Designing a nanobody against the Campylobacter acetolactate synthase 3 regulatory subunit

A phenylalanine on a beta strand stands out in this site on the Campylobacter acetolactate synthase 3 regulatory subunit, accompanied by a second phenylalanine and several charged residues.

Target sequence: MNQLSIFLENKPGELTQLTQILSDVKVSIDSIMIAETSSFGVVRLITKDYERAMNELKSAGFSVRVIKVIGVLMQNEVGAFHKIVELLSKNSININYCYSFYSGDNKGVFVFSVDKVELAKELLEKVEFHLVEYV

Starting nanobody: QVQLVESGGGLVQAGGTLKLSCAASGSISSFATMAWYRQAPGKQRELVASIRSNGITNYADSVKGRFTISKDNAENTLYLRMNSLKPEDTAVYYCKAAELTDVGVEEYWGQGTQVTVSS

Predicted starting complex, target first:
């Protein structure tokens, strides 16, 4: 699954400008998360038309990367997240970060950034987790 | 690992001009931003000026109209031209770069160069 990572300066109005651009080009936000420090922030964005969103943001002067992440469709099951974390840990795969968003029908998509993306995808598929490639 | 080395600091009289340089050990064309910060004795480090990968600049209010940030991607060098220098511009000036990575942002800092503005 593809995630956008967008650099934000620690300056008033940076996020407002970003969201205005997305609104103007009619890009829907499936998930948005902000990680920040005292100096800057990173916006992590999941959207259906990520290439158009990326191109418009770059044209406005934002630094943008496309990051390969793993989306796992899960129902609200006790211990499902632990099973994933344990499987990845047993196989020496680091989780850089994780977040989730609502997918409808009482399901969520858990998004994982990992150091060994292809190995993690293979392992999760072998134990029959449902991977999401597109939103 | 990118290394940043500042140069061009020194002693200058009020109203004078200095040009600071920051040489990078690698390509600067992919950095999300590069910036100059300064720190006066007993004060917090503050942003002076920044430049984005596409050339968009931003300045602290205290230096607008007097300082100019620029970069040369071919020479992997960041510049700060400081005109109409005042005693309150006295500080250690630091070069900073920020790179957007797969996991977040990595920051690189120079060692700093002293700027002293005398009356």
């Amino acid at each position: 699954m593809n995630q956008l990572s967008i650099f934000l300066e620690n300056k008033p109005g940076e996020l407002t400008q970003l969201t205005q651009i997305l609104s103007d080009v009619k890009v829907s936000i499936d998930s948005i998360m902000i990680a920040e420090t005292s100096s800057f922030g990173v916006v992590r964005l999941i959207t259906k038309d990520y290439e158009r969103a990326m191109n418009e943001l770059k044209s406005a002067g934002f630094s943008v990367r496309v990051i390969k992440v793993i989306g796992v469709l899960m129902q609200n099951e006790v211990g499902a997240f632990h099973k994933i974390v344990e499987l990845l840990s047993k196989n020496s795969i680091n989780i850089n970060y994780c977040y989730s968003f609502y997918s409808g029908d009482n399901k969520g998509v858990f998004v994982f950034s990992v150091d060994k993306v292809e190995l993690a995808k293979e392992l999760l598929e072998k134990v029959e987790f449902h991977l999401v490639e597109y939103v | 690992q990118v290394q940043l080395v500042e140069s061009g600091g020194g002693l200058v009289q009020a109203g004078g001009t200095l040009k600071l340089s920051c040489a990078a050990s690698g390509s600067i064309s992919s950095f999300a931003t590069m910036a100059w910060y300064r720190q006066a004795p007993g004060k917090q480090r503050e942003l002076v000026a920044s430049i984005r990968s596409n050339g968009i600049t931003n300045y602290a209010d205290s230096v607008k109209g007097r300082f100019t940030i620029s970069k040369d991607n071919a020479e992997n060098t960041l510049y700060l031209r400081m005109n109409s220098l005042k005693p309150e511009d006295t500080a250690v000036y630091y070069c900073k770069a920020a790179e957007l990575t797969d996991v977040g942002v990595e920051e690189y800092w120079g060692q700093g160069t002293q700027v002293t503005v005398s009356s």

That residue, target F7, touches binder A32 and T33 in CDR1 and A98 and V105 in CDR3. Numbering runs sequentially along each chain, without an antibody scheme. All structures are modeled, and their binding effects are estimates that no experiment has checked. Each round alters the baseline, the best design so far, and all substitutions are in the binder.

Round 1. What does L100F+D102Q do in CDR3? Result: It is predicted to be severely damaging. Binder L100 had rested against target S5, V42, V64 and R65, while D102 formed a salt bridge with R65. The variant cannot be placed reliably, so contacts cannot explain the loss.

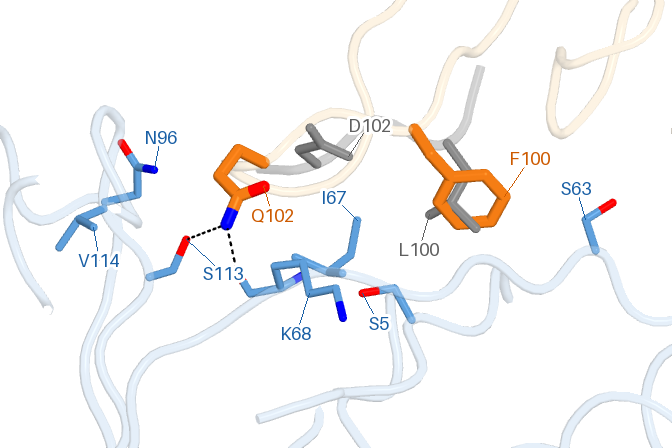
L100F+D102Q near target S5, S63 and I67, with old side chains gray, new ones orange and target residues blue. The close-ups each come from a single predicted structure, whose polar contacts are dashed; a bond that most other predictions lack is treated as absent in the text.

Round 2. How does T33H+S50N fare, spanning CDR1 and CDR2? Result: Predicted binding is essentially unchanged. Histidine keeps threonine's contact with target F7 and hydrogen bond to E9, while binder position 50 only grazes E9 either way. The baseline stays.

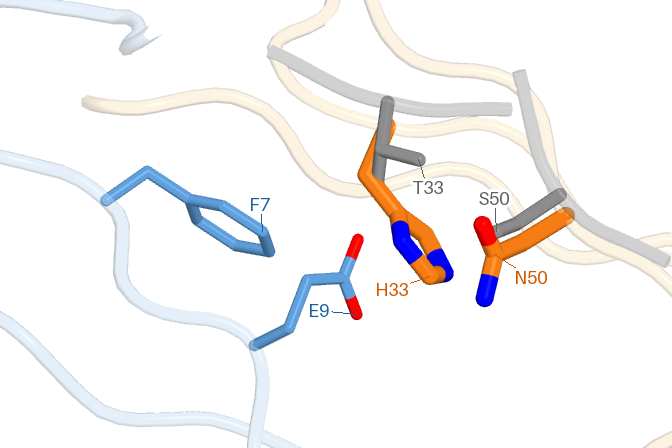
T33H+S50N beside target F7 and E9.

Round 3. What about T33R+S53L in the same loops? Result: The pair is predicted to be tolerated, without gain. Arginine turns the hydrogen bond with target E9 into a salt bridge, while leucine trades a hydrogen bond to target S63 for packing. These effects may cancel, and neither substitution is kept.

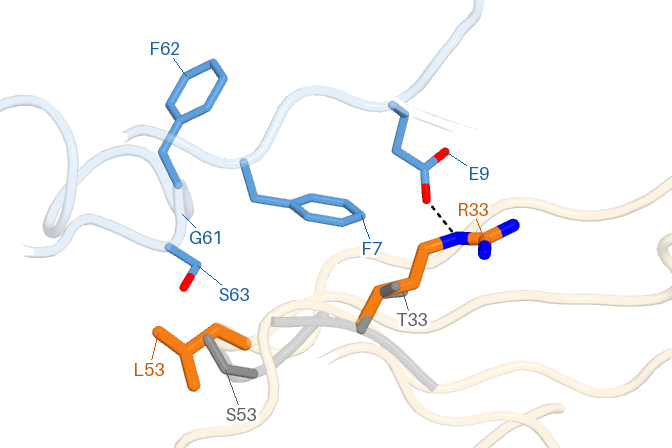
T33R+S53L with target F7, E9 and S63.

Round 4. Does A32Q+N54L suit CDR1 and CDR2? Result: The variant is far less likely to bind, by the model. Binder A32 had touched target F7, and N54 had touched target G61. Glutamine may crowd F7, but no dependable bound structure emerges to check this.

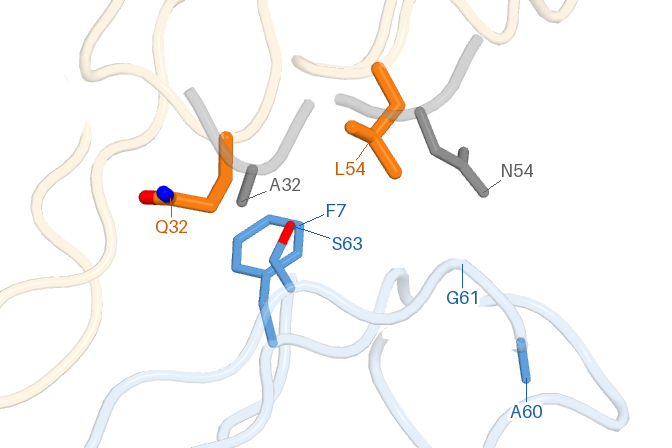
A32Q+N54L near target F7 and G61.

Round 5. What follows from D102Y in CDR3? Result: The predicted effect is neutral. Tyrosine loses the salt bridge to target R65, stays against I67 and hydrogen-bonds to the K68 backbone. A negative charge here seems dispensable, though the baseline retains aspartate.

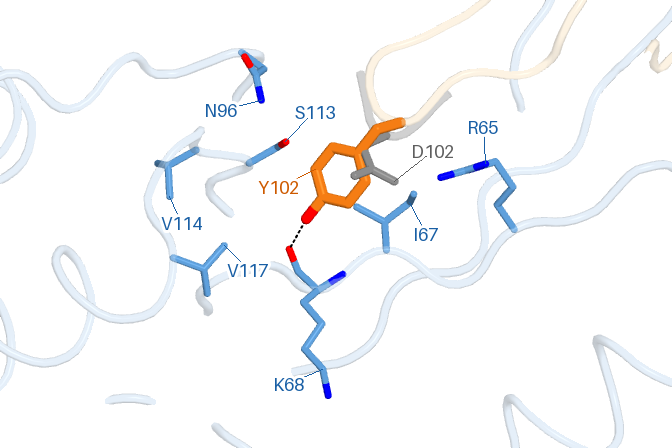
D102Y among target R65, I67 and K68.

Round 6. How do CDR1 and CDR3 take A32K+T101V? Result: The pair is predicted to impair binding. The variant's placement is uncertain. Binder T101 had only brushed target R65, whereas A32 lay against target F7. Both longer replacements for A32 accompany losses, suggesting limited room, although neither is tested alone.

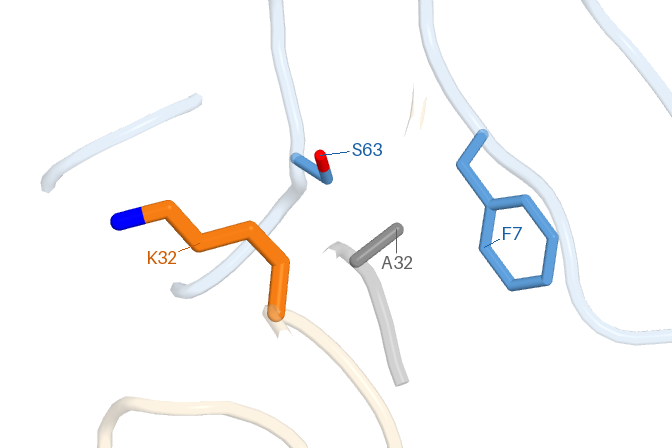
A32K near target F7 and S63.

Round 7. What happens with I56L+L100V, in CDR2 and CDR3? Result: The predicted effect is negative. Binder position 56 loses its faint contact with target A60 and G61. Valine touches target S5 and F7 and makes a backbone hydrogen bond with R65, but misses V42 and V64, perhaps because it is shorter. Binder T33 also loses its hydrogen bond to target E9.

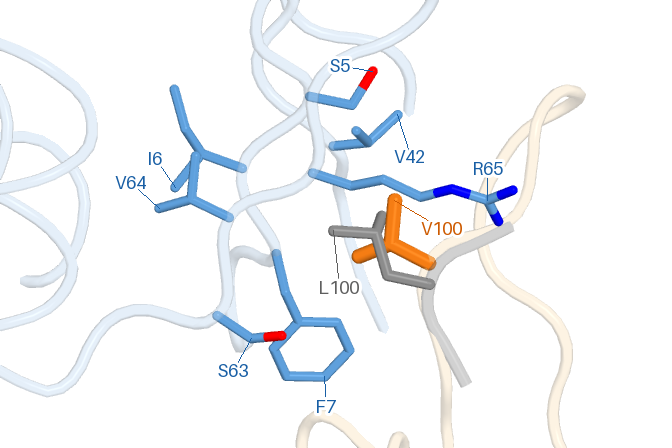
L100V with target S5, F7, V42, V64 and R65.

Round 8. What does K96L do at the base of CDR3? Result: It is predicted to improve binding and enters the baseline. Lysine scarcely reached target S39 and F40, whereas leucine settles against F40, and binder L100 gains contact with target F7. A nonpolar side chain probably suits the aromatic ring better than a charged one.

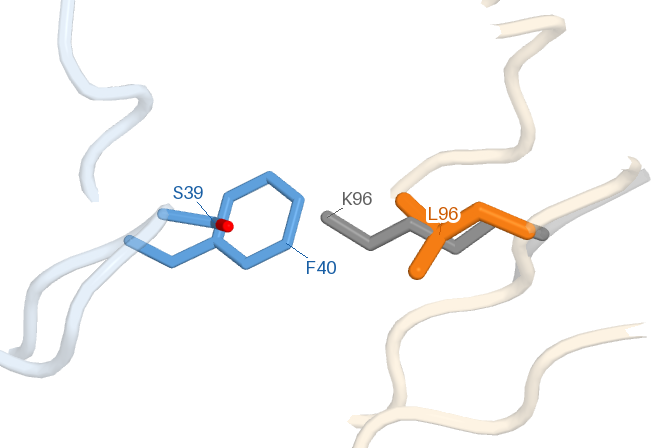
K96L beside target S39 and F40.

Round 9. How does T33L+V103I fare in CDR1 and CDR3? Result: The pair is predicted to be advantageous and is carried forward. Binder L33 lies against target F7, E9 and F40. Its side chain cannot hydrogen-bond to E9, but binder S50 now does. Isoleucine preserves valine's backbone hydrogen bond with target R44 and contact with N96. Better coverage of the aromatic rings is plausible, though neither substitution is isolated.

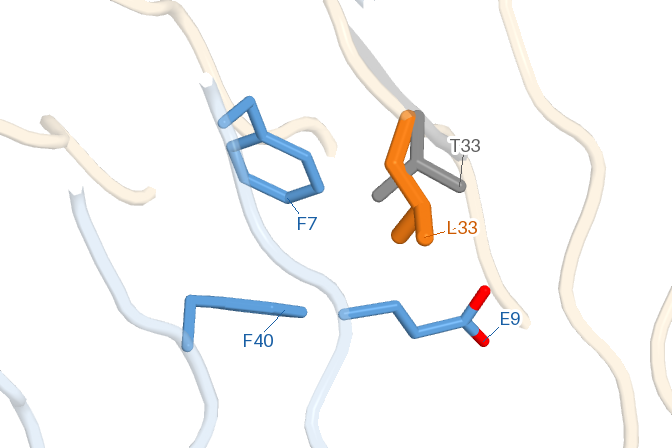
T33L with target F7, E9 and F40.

Round 10. What does D102Q do alone? Result: It is predicted to be tolerated, leaving the baseline as it is. Glutamine gives up the salt bridge to target R65 but still touches I67. Binder L100 gains a backbone hydrogen bond with R65, which may compensate.

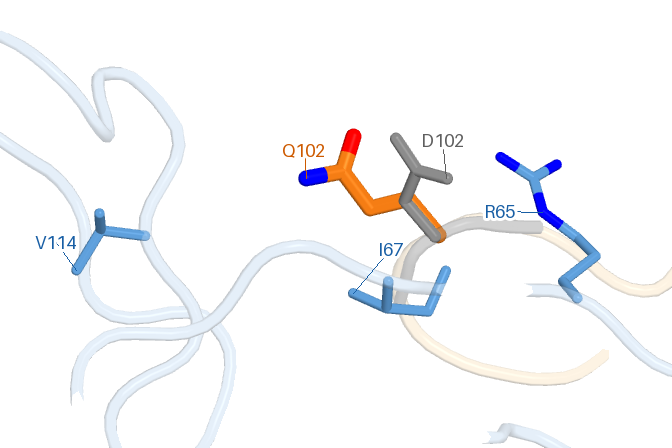
D102Q near target R65 and I67.

Round 11. How does I56L+L100F compare? Result: Binding becomes less likely, by the model. Binder position 56 loses its glancing contact with target A60. Phenylalanine keeps leucine's partners and adds target I6 and F7, so more contacts need not mean a better fit. The ring may be too bulky, as round 1 also hints, but I56L could contribute both here and in round 7.

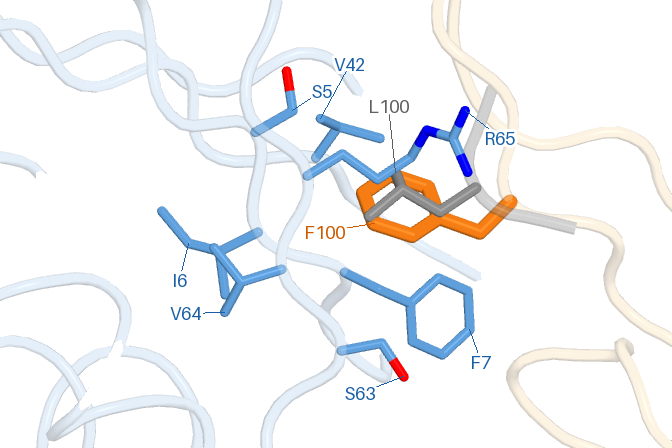
L100F among target S5, I6, F7, V42 and V64.

Round 12. What comes of N54L+D102Q, in CDR2 and CDR3? Result: The predicted effect is positive, and both join the baseline. Leucine rests on target G61, which asparagine was only skimming, and binder S53 reaches it too. Glutamine behaves as in round 10, and binder R52 loses a salt bridge to target E9. Since D102Q alone was neutral, N54L probably drives the gain, perhaps by covering the backbone at glycine. This also casts suspicion on A32Q in round 4.

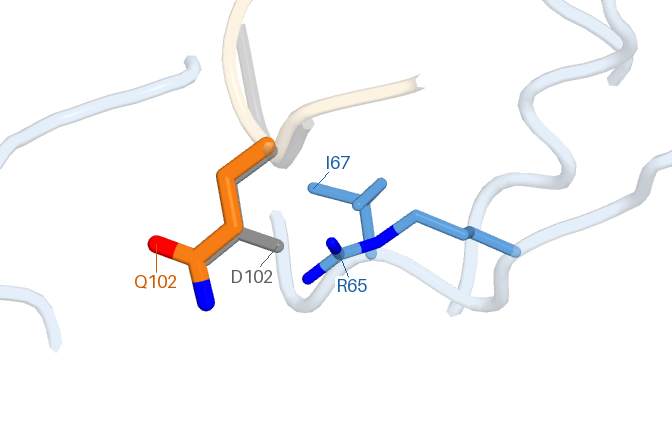
D102Q beside target R65 and I67.

Round 13. Does I103T matter in CDR3? Result: Predicted binding holds steady, and isoleucine stays. Threonine keeps the contact with target N96 and the backbone hydrogen bond with R44, an interaction that apparently depends little on the side chain.

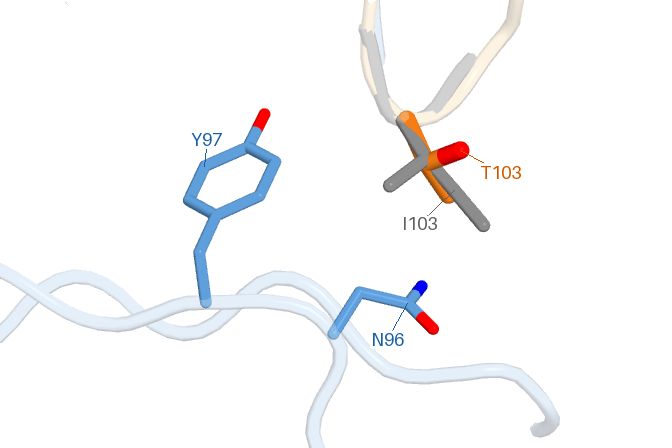
I103T near target N96 and Y97.

Round 14. What does N58T change in CDR2? Result: The model finds no appreciable difference. Threonine hydrogen-bonds to target K11 instead of E9, while binder R52 regains its salt bridge to E9. These polar arrangements seem comparable, and the baseline stands.

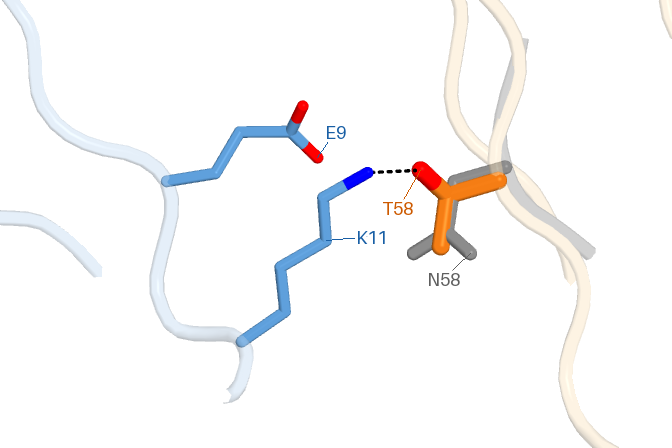
N58T with target E9 and K11.

Round 15. What if Q102N+I103V shortens two CDR3 side chains? Result: The pair is predicted to be tolerated but is not adopted. Asparagine hydrogen-bonds to target R65, valine keeps isoleucine's contacts, and binder R52 pairs with target E9. Possibly offsetting this, binder L100 loses its backbone bond with R65, and V105 leaves target F40.

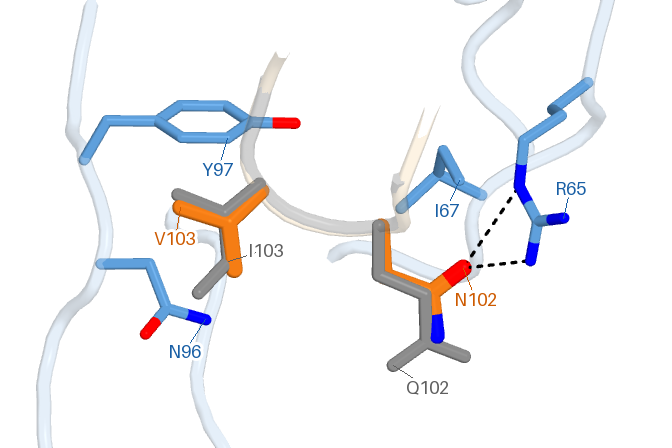
Q102N+I103V near target R65, I67 and N96.

Round 16. How does S53Q+V105T play out in CDR2 and CDR3? Result: It is predicted to be damaging. Glutamine keeps the hydrogen bond to target S63, but binder positions 53 and 54 both leave target G61. Threonine still touches target F7 and bonds to T37, yet loses F40. Lost packing at either spot could be responsible.

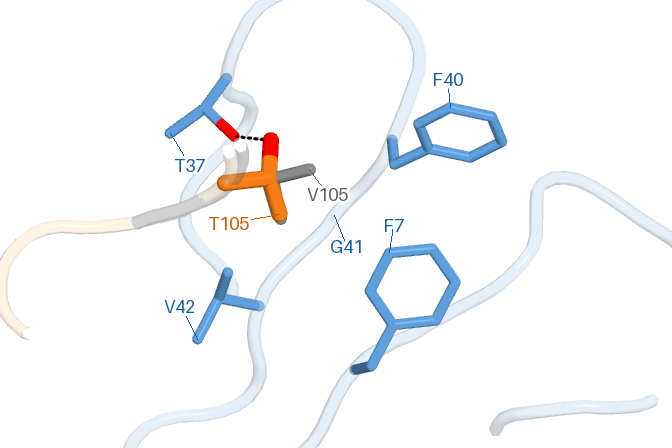
V105T among target F7, T37 and F40.

The best design comes from round 12 and carries T33L+N54L+K96L+D102Q+V103I. It is predicted to bind far better than the starting nanobody, with a confidently modeled interface.

Final nanobody: QVQLVESGGGLVQAGGTLKLSCAASGSISSFALMAWYRQAPGKQRELVASIRSLGITNYADSVKGRFTISKDNAENTLYLRMNSLKPEDTAVYYCLAAELTQIGVEEYWGQGTQVTVSS

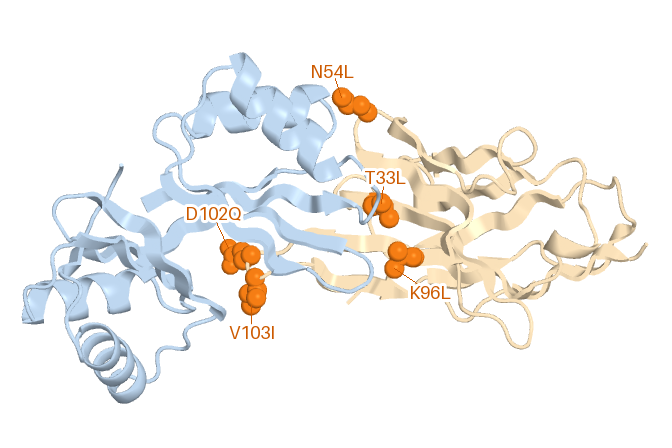
The final complex, with the target pale blue, the binder pale orange and side chains that differ from the start as orange spheres.

The predictions favor nonpolar coverage of target F7 and F40, supplied by binder A32, L33, L96, A98 and V105, with the clearest evidence for L96. They also favor leucine at binder position 54, over target G61, and at 100, against the target strands. Polar binder residues complete the interface: S50 and N58 bond to target E9, R52 to target E14, and S53 to target S63. Binder position 102 needs no charge, and 103 accepts valine, isoleucine or threonine. On the less certain evidence of paired substitutions, the predictions discourage long side chains at 32, valine or phenylalanine at 100, I56L, and polar replacements that give up packing on target F40 or G61.